Scientist: Which surface of large ribosomal subunit protein uL14 does this nanobody cover? Here are the starting sequences.

Target: MKAINAKVTRALVQGSTLATCDNSGAKLIKIISIKKLKTTKKRMPAAGIGDLFLASVKKGKPEMRKQVVFAVLVRQRKEYRRPDGTRVKFEDNAAVILKDDKGNPKGTLLKGPVAKEAAARWPGVSKIASIII

Nanobody: QVQLQESGGGLVQAGGSLRLSCVASGRSISGDPMVWFRQAPGKERKFVAAIMGSRIMYAESVKGRFTISRDNAKNTVHLQMNSLKPEDTAVYYCHSSDLYRNGAYWGKGTQVTVSS

Predicted structure:
Amino acid sequence: MKAINAKVTRALVQGSTLATCDNSGAKLIKIISIKKLKTTKKRMPAAGIGDLFLASVKKGKPEMRKQVVFAVLVRQRKEYRRPDGTRVKFEDNAAVILKDDKGNPKGTLLKGPVAKEAAARWPGVSKIASIII
Amino acid sequence: QVQLQESGGGLVQAGGSLRLSCVASGRSISGDPMVWFRQAPGKERKFVAAIMGSRIMYAESVKGRFTISRDNAKNTVHLQMNSLKPEDTAVYYCHSSDLYRNGAYWGKGTQVTVSS
């Protein structure tokens, strides 16, 4: 069976701030750099569901602030289309902090749903997600 | 505690190359996000490159010219800088985040000057 990926509309740019949905100790993060740059003529890289990005911790536990972390976007406000014609949007943007290069979360719990596109791409996130939609 | 010491900076002509090193002491950094930043005079600190294990990111302005790498045996992160341009002139800082003990550490910086 052929895997069919959603066409995720990417809307979060460098400098955007968003909340985490995990219990990592970080509450608010700011995007520094985004991994996926597919359009060479467009100079504004953007992150969407399932994208890996680098961020600085702006709010959270004192020892977490000023840290630079890798994170994955698991919810986004910007609507996107799935291959079956379904259109999905979440009420917020939310990210999960990673602790290693294998994609394992630093936290142990996620609040709220995780987009299935993110869960499929990131098994470590899927493992601790309570609801995947 | 982690202490970070950068080296390898200097004066180089445009088109030249430099290799920066960031040696860590106090604990292993093999799993930590390691980041190079740079700061030009009068400017804010800007992201250059990051590595965490096998995952690597570059600022668009340096992609294709700079290579970040890690030598875990020597507890060192390198930044190979090729095709240097005058706009690469800055103090380069190494940064480490210790996600297990929740610490953030900076080196003292190393000056890179690229003459035209």

Colleague: It covers several strands with exposed hydrophobic side chains, bordered by charged loops and a short helical stretch. The structures and outcomes are all computed, with nothing measured in a lab. Numbering is sequential along each chain, and three-letter names mean target residues unless I say otherwise.

Scientist: The first step changes the binder's proline 33 to leucine in CDR1, where proline rests on Phe70. What happens?

Colleague: Predicted binding is improved. Leucine keeps Phe70 and adds Leu54, Val68 and Val69, probably because its longer side chain fills out this hydrophobic patch. This becomes the best design so far.

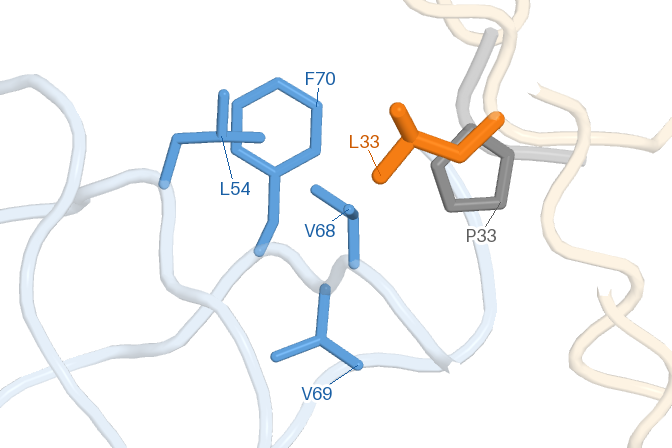
Proline 33 to leucine by Leu54, Val68, Val69 and Phe70, with the old side chain gray, the new orange and target residues blue. Throughout, dashed lines are the polar contacts of just the one model drawn; the text counts only contacts that most of the models share.

Scientist: From there, what about aspartate 98 to valine in CDR3? Its backbone hydrogen-bonds to Gln67.

Colleague: Predicted binding is sharply reduced. Valine makes no lasting contact, and its neighbors lose interactions with Gln67 too. Aspartate may support the loop's shape, so it stays.

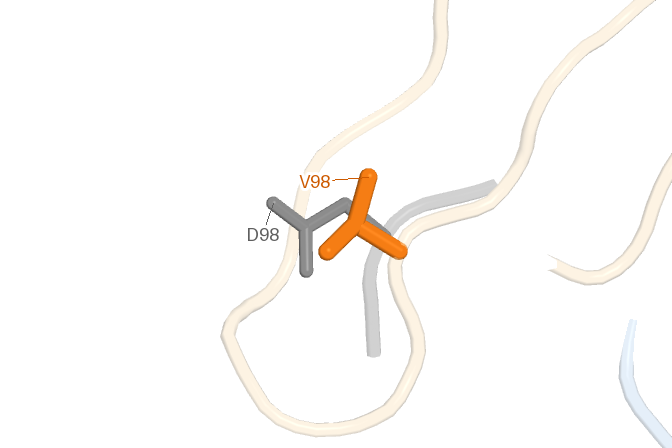
Aspartate 98 to valine, with no target residue close enough to draw.

Scientist: And leucine 99 to glutamine with asparagine 102 to valine, both in CDR3? Leucine touches Gln67, Val69 and Lys99; asparagine touches Glu63. Each hydrogen-bonds to Lys106, leucine through its backbone.

Colleague: The pair greatly reduces predicted binding and is dropped. Glutamine loses Gln67 and Val69, while valine's side chain cannot bond to Lys106. Either substitution could be responsible.

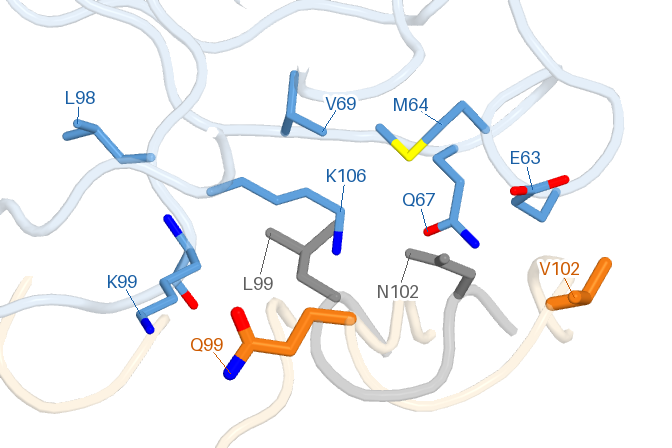
Leucine 99 to glutamine and asparagine 102 to valine near Glu63, Gln67, Val69 and Lys106.

Scientist: Suppose leucine 99 goes to isoleucine, with serine 54 to aspartate in CDR2? Serine bonds to Asp101 through both backbone and side chain.

Colleague: Predicted binding is essentially unchanged, so neither is kept. Isoleucine trades Gln67 and Val69 for packing on Lys106. Aspartate retains the backbone bond but brings a like charge near Asp101, apparently tolerable in this pairing.

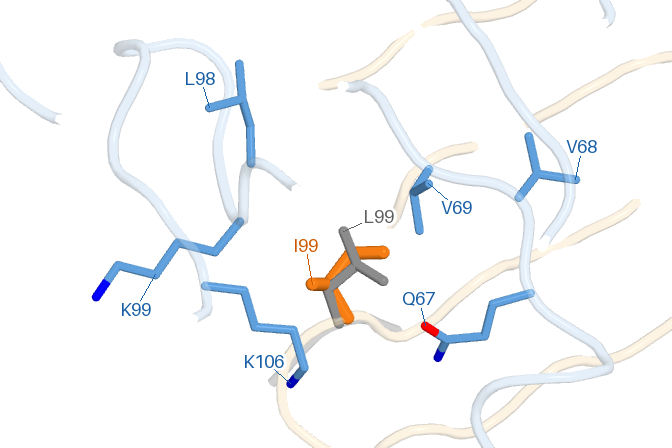
Leucine 99 to isoleucine near Gln67, Val69, Lys99 and Lys106.

Scientist: How about methionine 57 to leucine in CDR2? Methionine lies against Ser33, Ile34 and Phe70.

Colleague: Predicted binding holds steady. Leucine touches Ser33 and Lys35, suggesting that another medium-sized hydrophobic residue can serve here. Methionine remains.

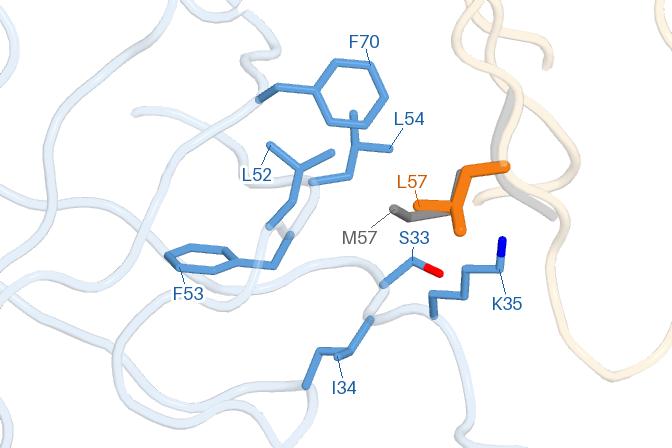
Methionine 57 to leucine beside Ser33, Ile34, Lys35 and Phe70.

Scientist: What of serine 54 to lysine, at Asp101, with leucine 99 to phenylalanine, at Gln67, Val69 and Lys99?

Colleague: Predicted binding is reduced, and both are discarded. Phenylalanine keeps leucine's partners, while lysine keeps only the backbone bond and forms no salt bridge with Asp101. The binder's Glu60 gains one with Lys36, but the contacts don't explain the decline.

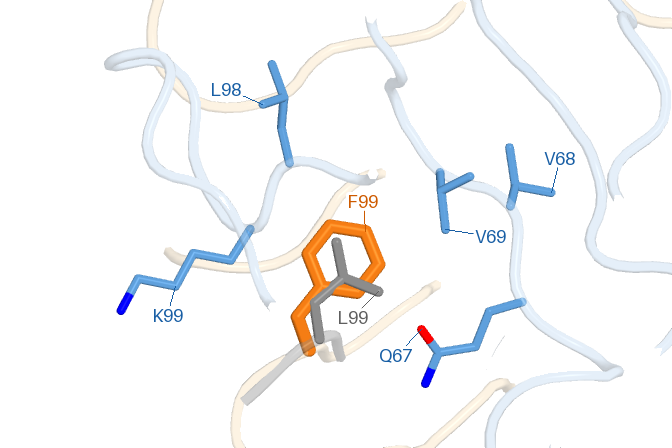
Leucine 99 to phenylalanine near Gln67, Val69 and Lys99.

Scientist: Take serine 54 to leucine with aspartate 98 to leucine. The originals hydrogen-bond to Asp101 and Gln67, respectively.

Colleague: That reduces predicted binding heavily, so neither stays. Position 54 retains its backbone bond, but position 98 only grazes Gln67. The earlier valine result makes losing aspartate the likelier cause.

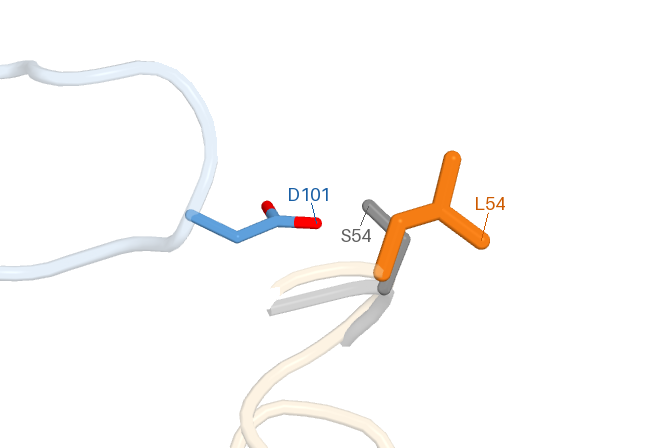
Serine 54 to leucine beside Asp101.

Scientist: And serine 97 to tyrosine in CDR3? Serine hydrogen-bonds to Gln67 and the backbone of Val68.

Colleague: Predicted binding is severely reduced, and the nanobody can no longer be placed reliably. A large ring probably cannot fit so close to the target's strand. Serine is retained.

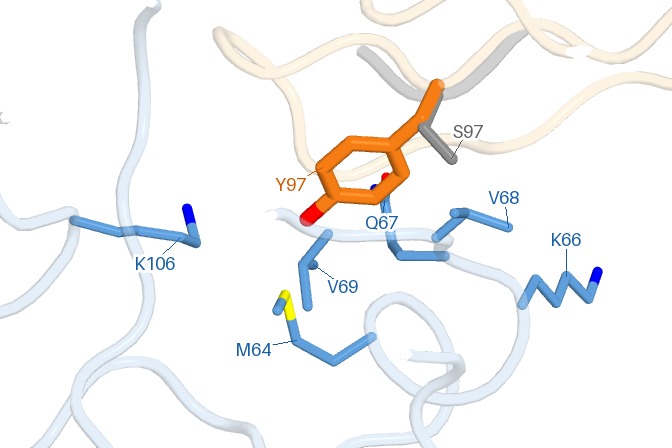
Serine 97 to tyrosine, laid onto the earlier pose, near Gln67, Val68 and Val69.

Scientist: What about arginine 55 to methionine in CDR2, with asparagine 102 to tyrosine? Arginine touches Leu52, Phe70, Asp101 and Trp122, and bonds to Asp101's backbone. Asparagine meets Glu63 and Lys106.

Colleague: Together they improve predicted binding, giving a new best design so far. Methionine gives up Trp122 and the hydrogen bond but keeps the other packing. Tyrosine still bonds to Lys106 and now lies against it and Met64. Both plausibly suit these partly nonpolar surroundings, though neither can take sole credit.

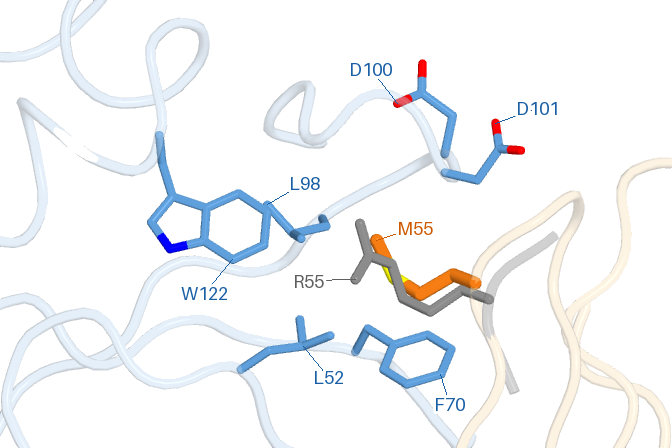
Arginine 55 to methionine near Leu52, Phe70, Asp101 and Trp122.

Scientist: With those in place, how does tyrosine 102 to histidine fare, given tyrosine's contacts with Glu63, Met64 and Lys106?

Colleague: Predicted binding is about the same, although histidine holds no consistent contact. Tyrosine stays, but its interactions appear dispensable.

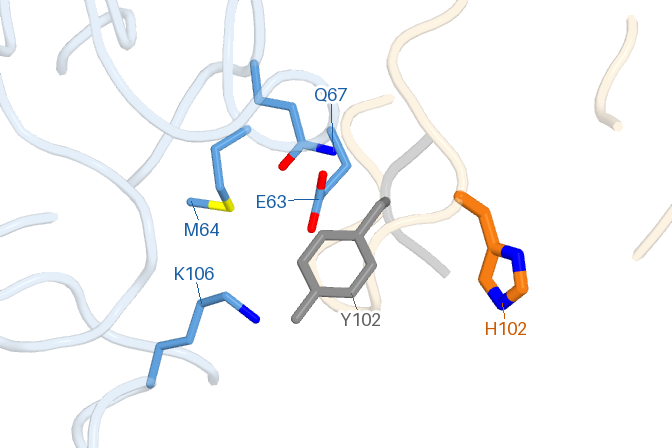
Tyrosine 102 to histidine near Glu63, Met64 and Lys106.

Scientist: And alanine 104 to glutamate in CDR3, where alanine touches Lys66?

Colleague: Predicted binding is unchanged, so alanine remains. Glutamate touches Lys66 without forming a salt bridge; a nearby opposite charge is seemingly not enough.

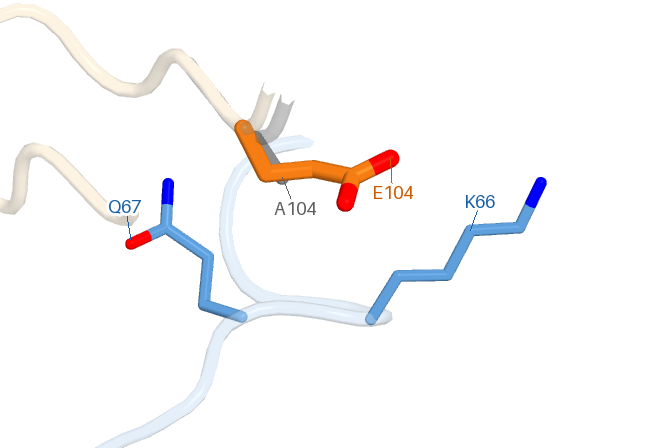
Alanine 104 to glutamate beside Lys66 and Gln67.

Scientist: Consider glycine 53 to lysine in CDR2 with glycine 103 to alanine in CDR3. The first brushes Asp101; the second's backbone bonds to Gln67.

Colleague: Predicted binding is strongly reduced, and both glycines stay. Lysine packs against Asp101, but alanine loses the Gln67 bond, and binder residues 35 and 97 stop packing on Val68. Either loop may need glycine's backbone freedom.

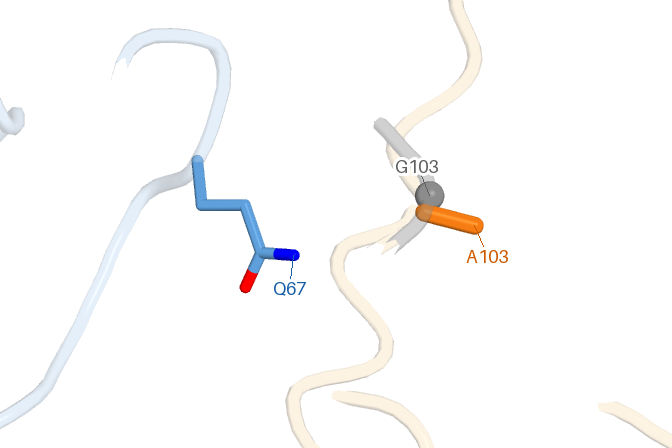
Glycine 103 to alanine beside Gln67.

Scientist: What if valine 35 goes to glutamate in CDR1, with glycine 103 to asparagine? Valine rests on Val68, and glycine bonds to Gln67.

Colleague: Predicted binding is greatly reduced, with no dependable pose, so both are dropped. Burying a charge against Val68 is probably costly, but losing the glycine could also account for it.

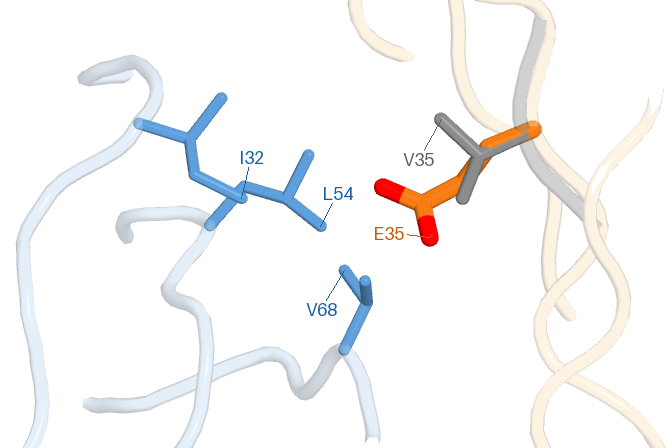
Valine 35 to glutamate, laid onto the earlier pose, near Ile32, Leu54 and Val68.

Scientist: How about methionine 52 to isoleucine in CDR2 with tyrosine 100 to lysine in CDR3? Methionine contacts Phe70, Lys99 and Asp100; tyrosine just skims Lys99.

Colleague: These reduce predicted binding and are set aside. Isoleucine swaps Lys99 for Asp101, and the new lysine's backbone bonds to Lys106. However, the binder's Leu33 loses Phe70 and its Ala50 loses Leu54, so disturbed central packing may outweigh the gains.

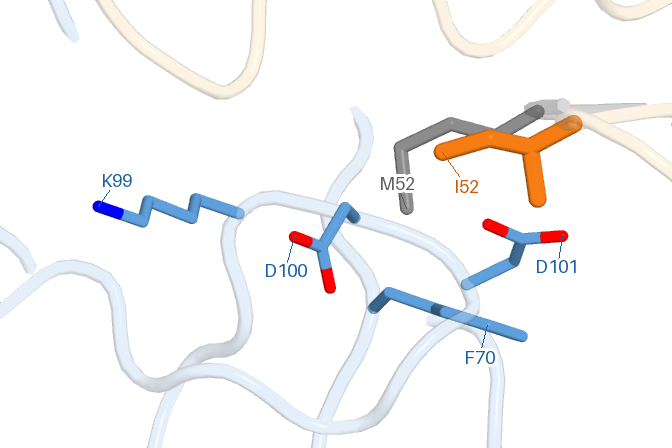
Methionine 52 to isoleucine near Phe70, Lys99, Asp100 and Asp101.

Scientist: And leucine 33 to phenylalanine, where leucine spans Leu54, Val68, Val69 and Phe70?

Colleague: Predicted binding is much reduced. The ring retains only Val69 and Phe70, suggesting that shape matters here as well as hydrophobicity. Leucine stays.

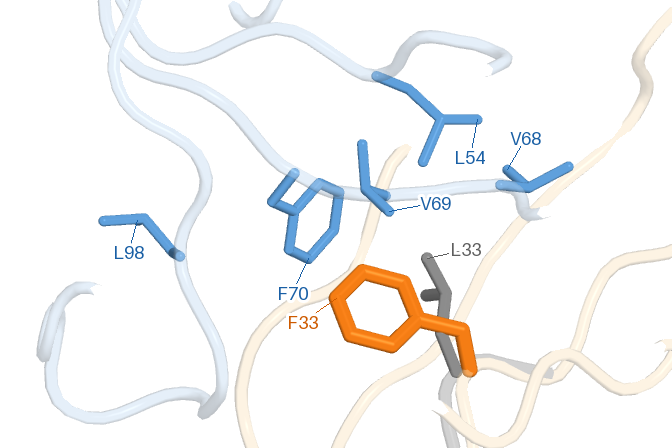
Leucine 33 to phenylalanine among Leu54, Val68, Val69 and Phe70.

Scientist: What does leucine 99 to isoleucine do alone? Leucine now touches Met64, Gln67, Val69 and Lys106, with a backbone bond to Lys106.

Colleague: It leaves predicted binding much as before and is not adopted. Isoleucine packs only on Lys99 and Lys106 and loses the bond, so those particular leucine contacts seem replaceable.

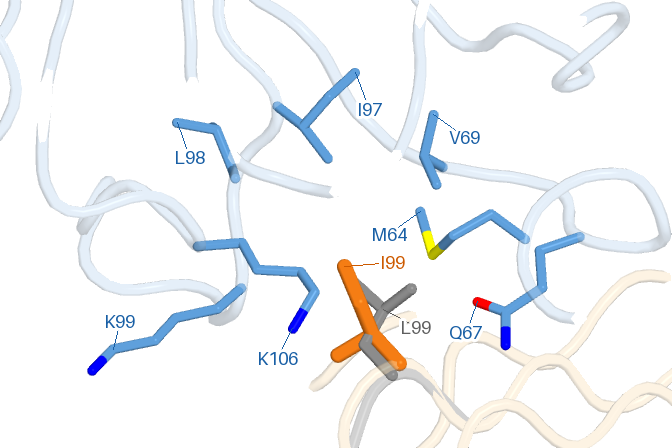
Leucine 99 to isoleucine near Met64, Val69, Lys99 and Lys106.

Scientist: And leucine 33 to tyrosine, on the patch of Leu54, Val68, Val69 and Phe70?

Colleague: Predicted binding is steeply reduced. The pose shifts, with tyrosine touching Pro113 and bonding to Glu91's backbone. As with phenylalanine, a ring probably fits the original patch poorly, so leucine is kept.

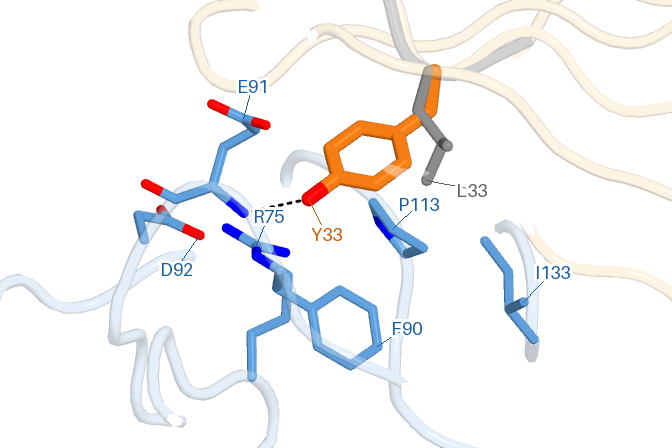
Leucine 33 to tyrosine near Glu91 and Pro113, with the old binder laid onto the new pose.

Scientist: Which design comes out best overall?

Colleague: The one combining proline 33 to leucine, arginine 55 to methionine and asparagine 102 to tyrosine. Its predicted binding is greatly improved over the start, and its interface is confidently modelled.

Final nanobody: QVQLQESGGGLVQAGGSLRLSCVASGRSISGDLMVWFRQAPGKERKFVAAIMGSMIMYAESVKGRFTISRDNAKNTVHLQMNSLKPEDTAVYYCHSSDLYRYGAYWGKGTQVTVSS

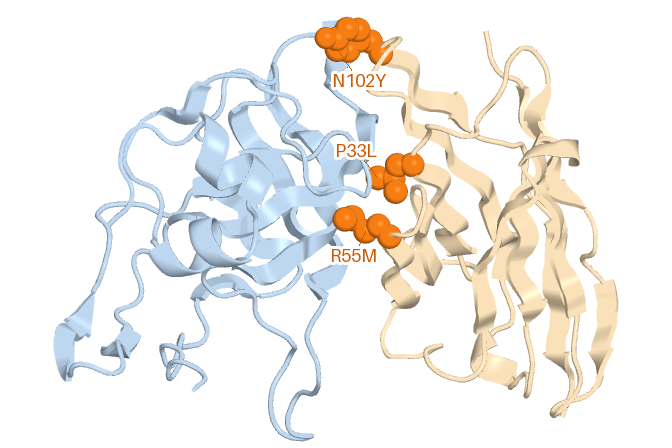
The final complex, with the target pale blue, the binder pale orange and side chains that differ from the start as orange spheres.

Scientist: So what does this target want from a binder?

Colleague: The predictions favor close hydrophobic cover of Leu54, Val68, Val69 and Phe70. On the binder, that means leucine at 33, supported by valine 35, framework phenylalanine 47, alanine 50 and methionines 52 and 57. They also favor hydrogen bonds along Gln67 and Val68, from a small serine at 97, aspartate at 98 and probably glycine at 103. Methionine 55 and tyrosine 102 help as a pair. There is some latitude for leucine at 57, isoleucine at 99, histidine at 102 and glutamate at 104. The predictions argue against aromatic rings at 33 or 97 and hydrophobic replacements at 98. Less certainly, because those substitutions came in pairs, they discourage a charge at 35 and replacing glycine 53 or 103.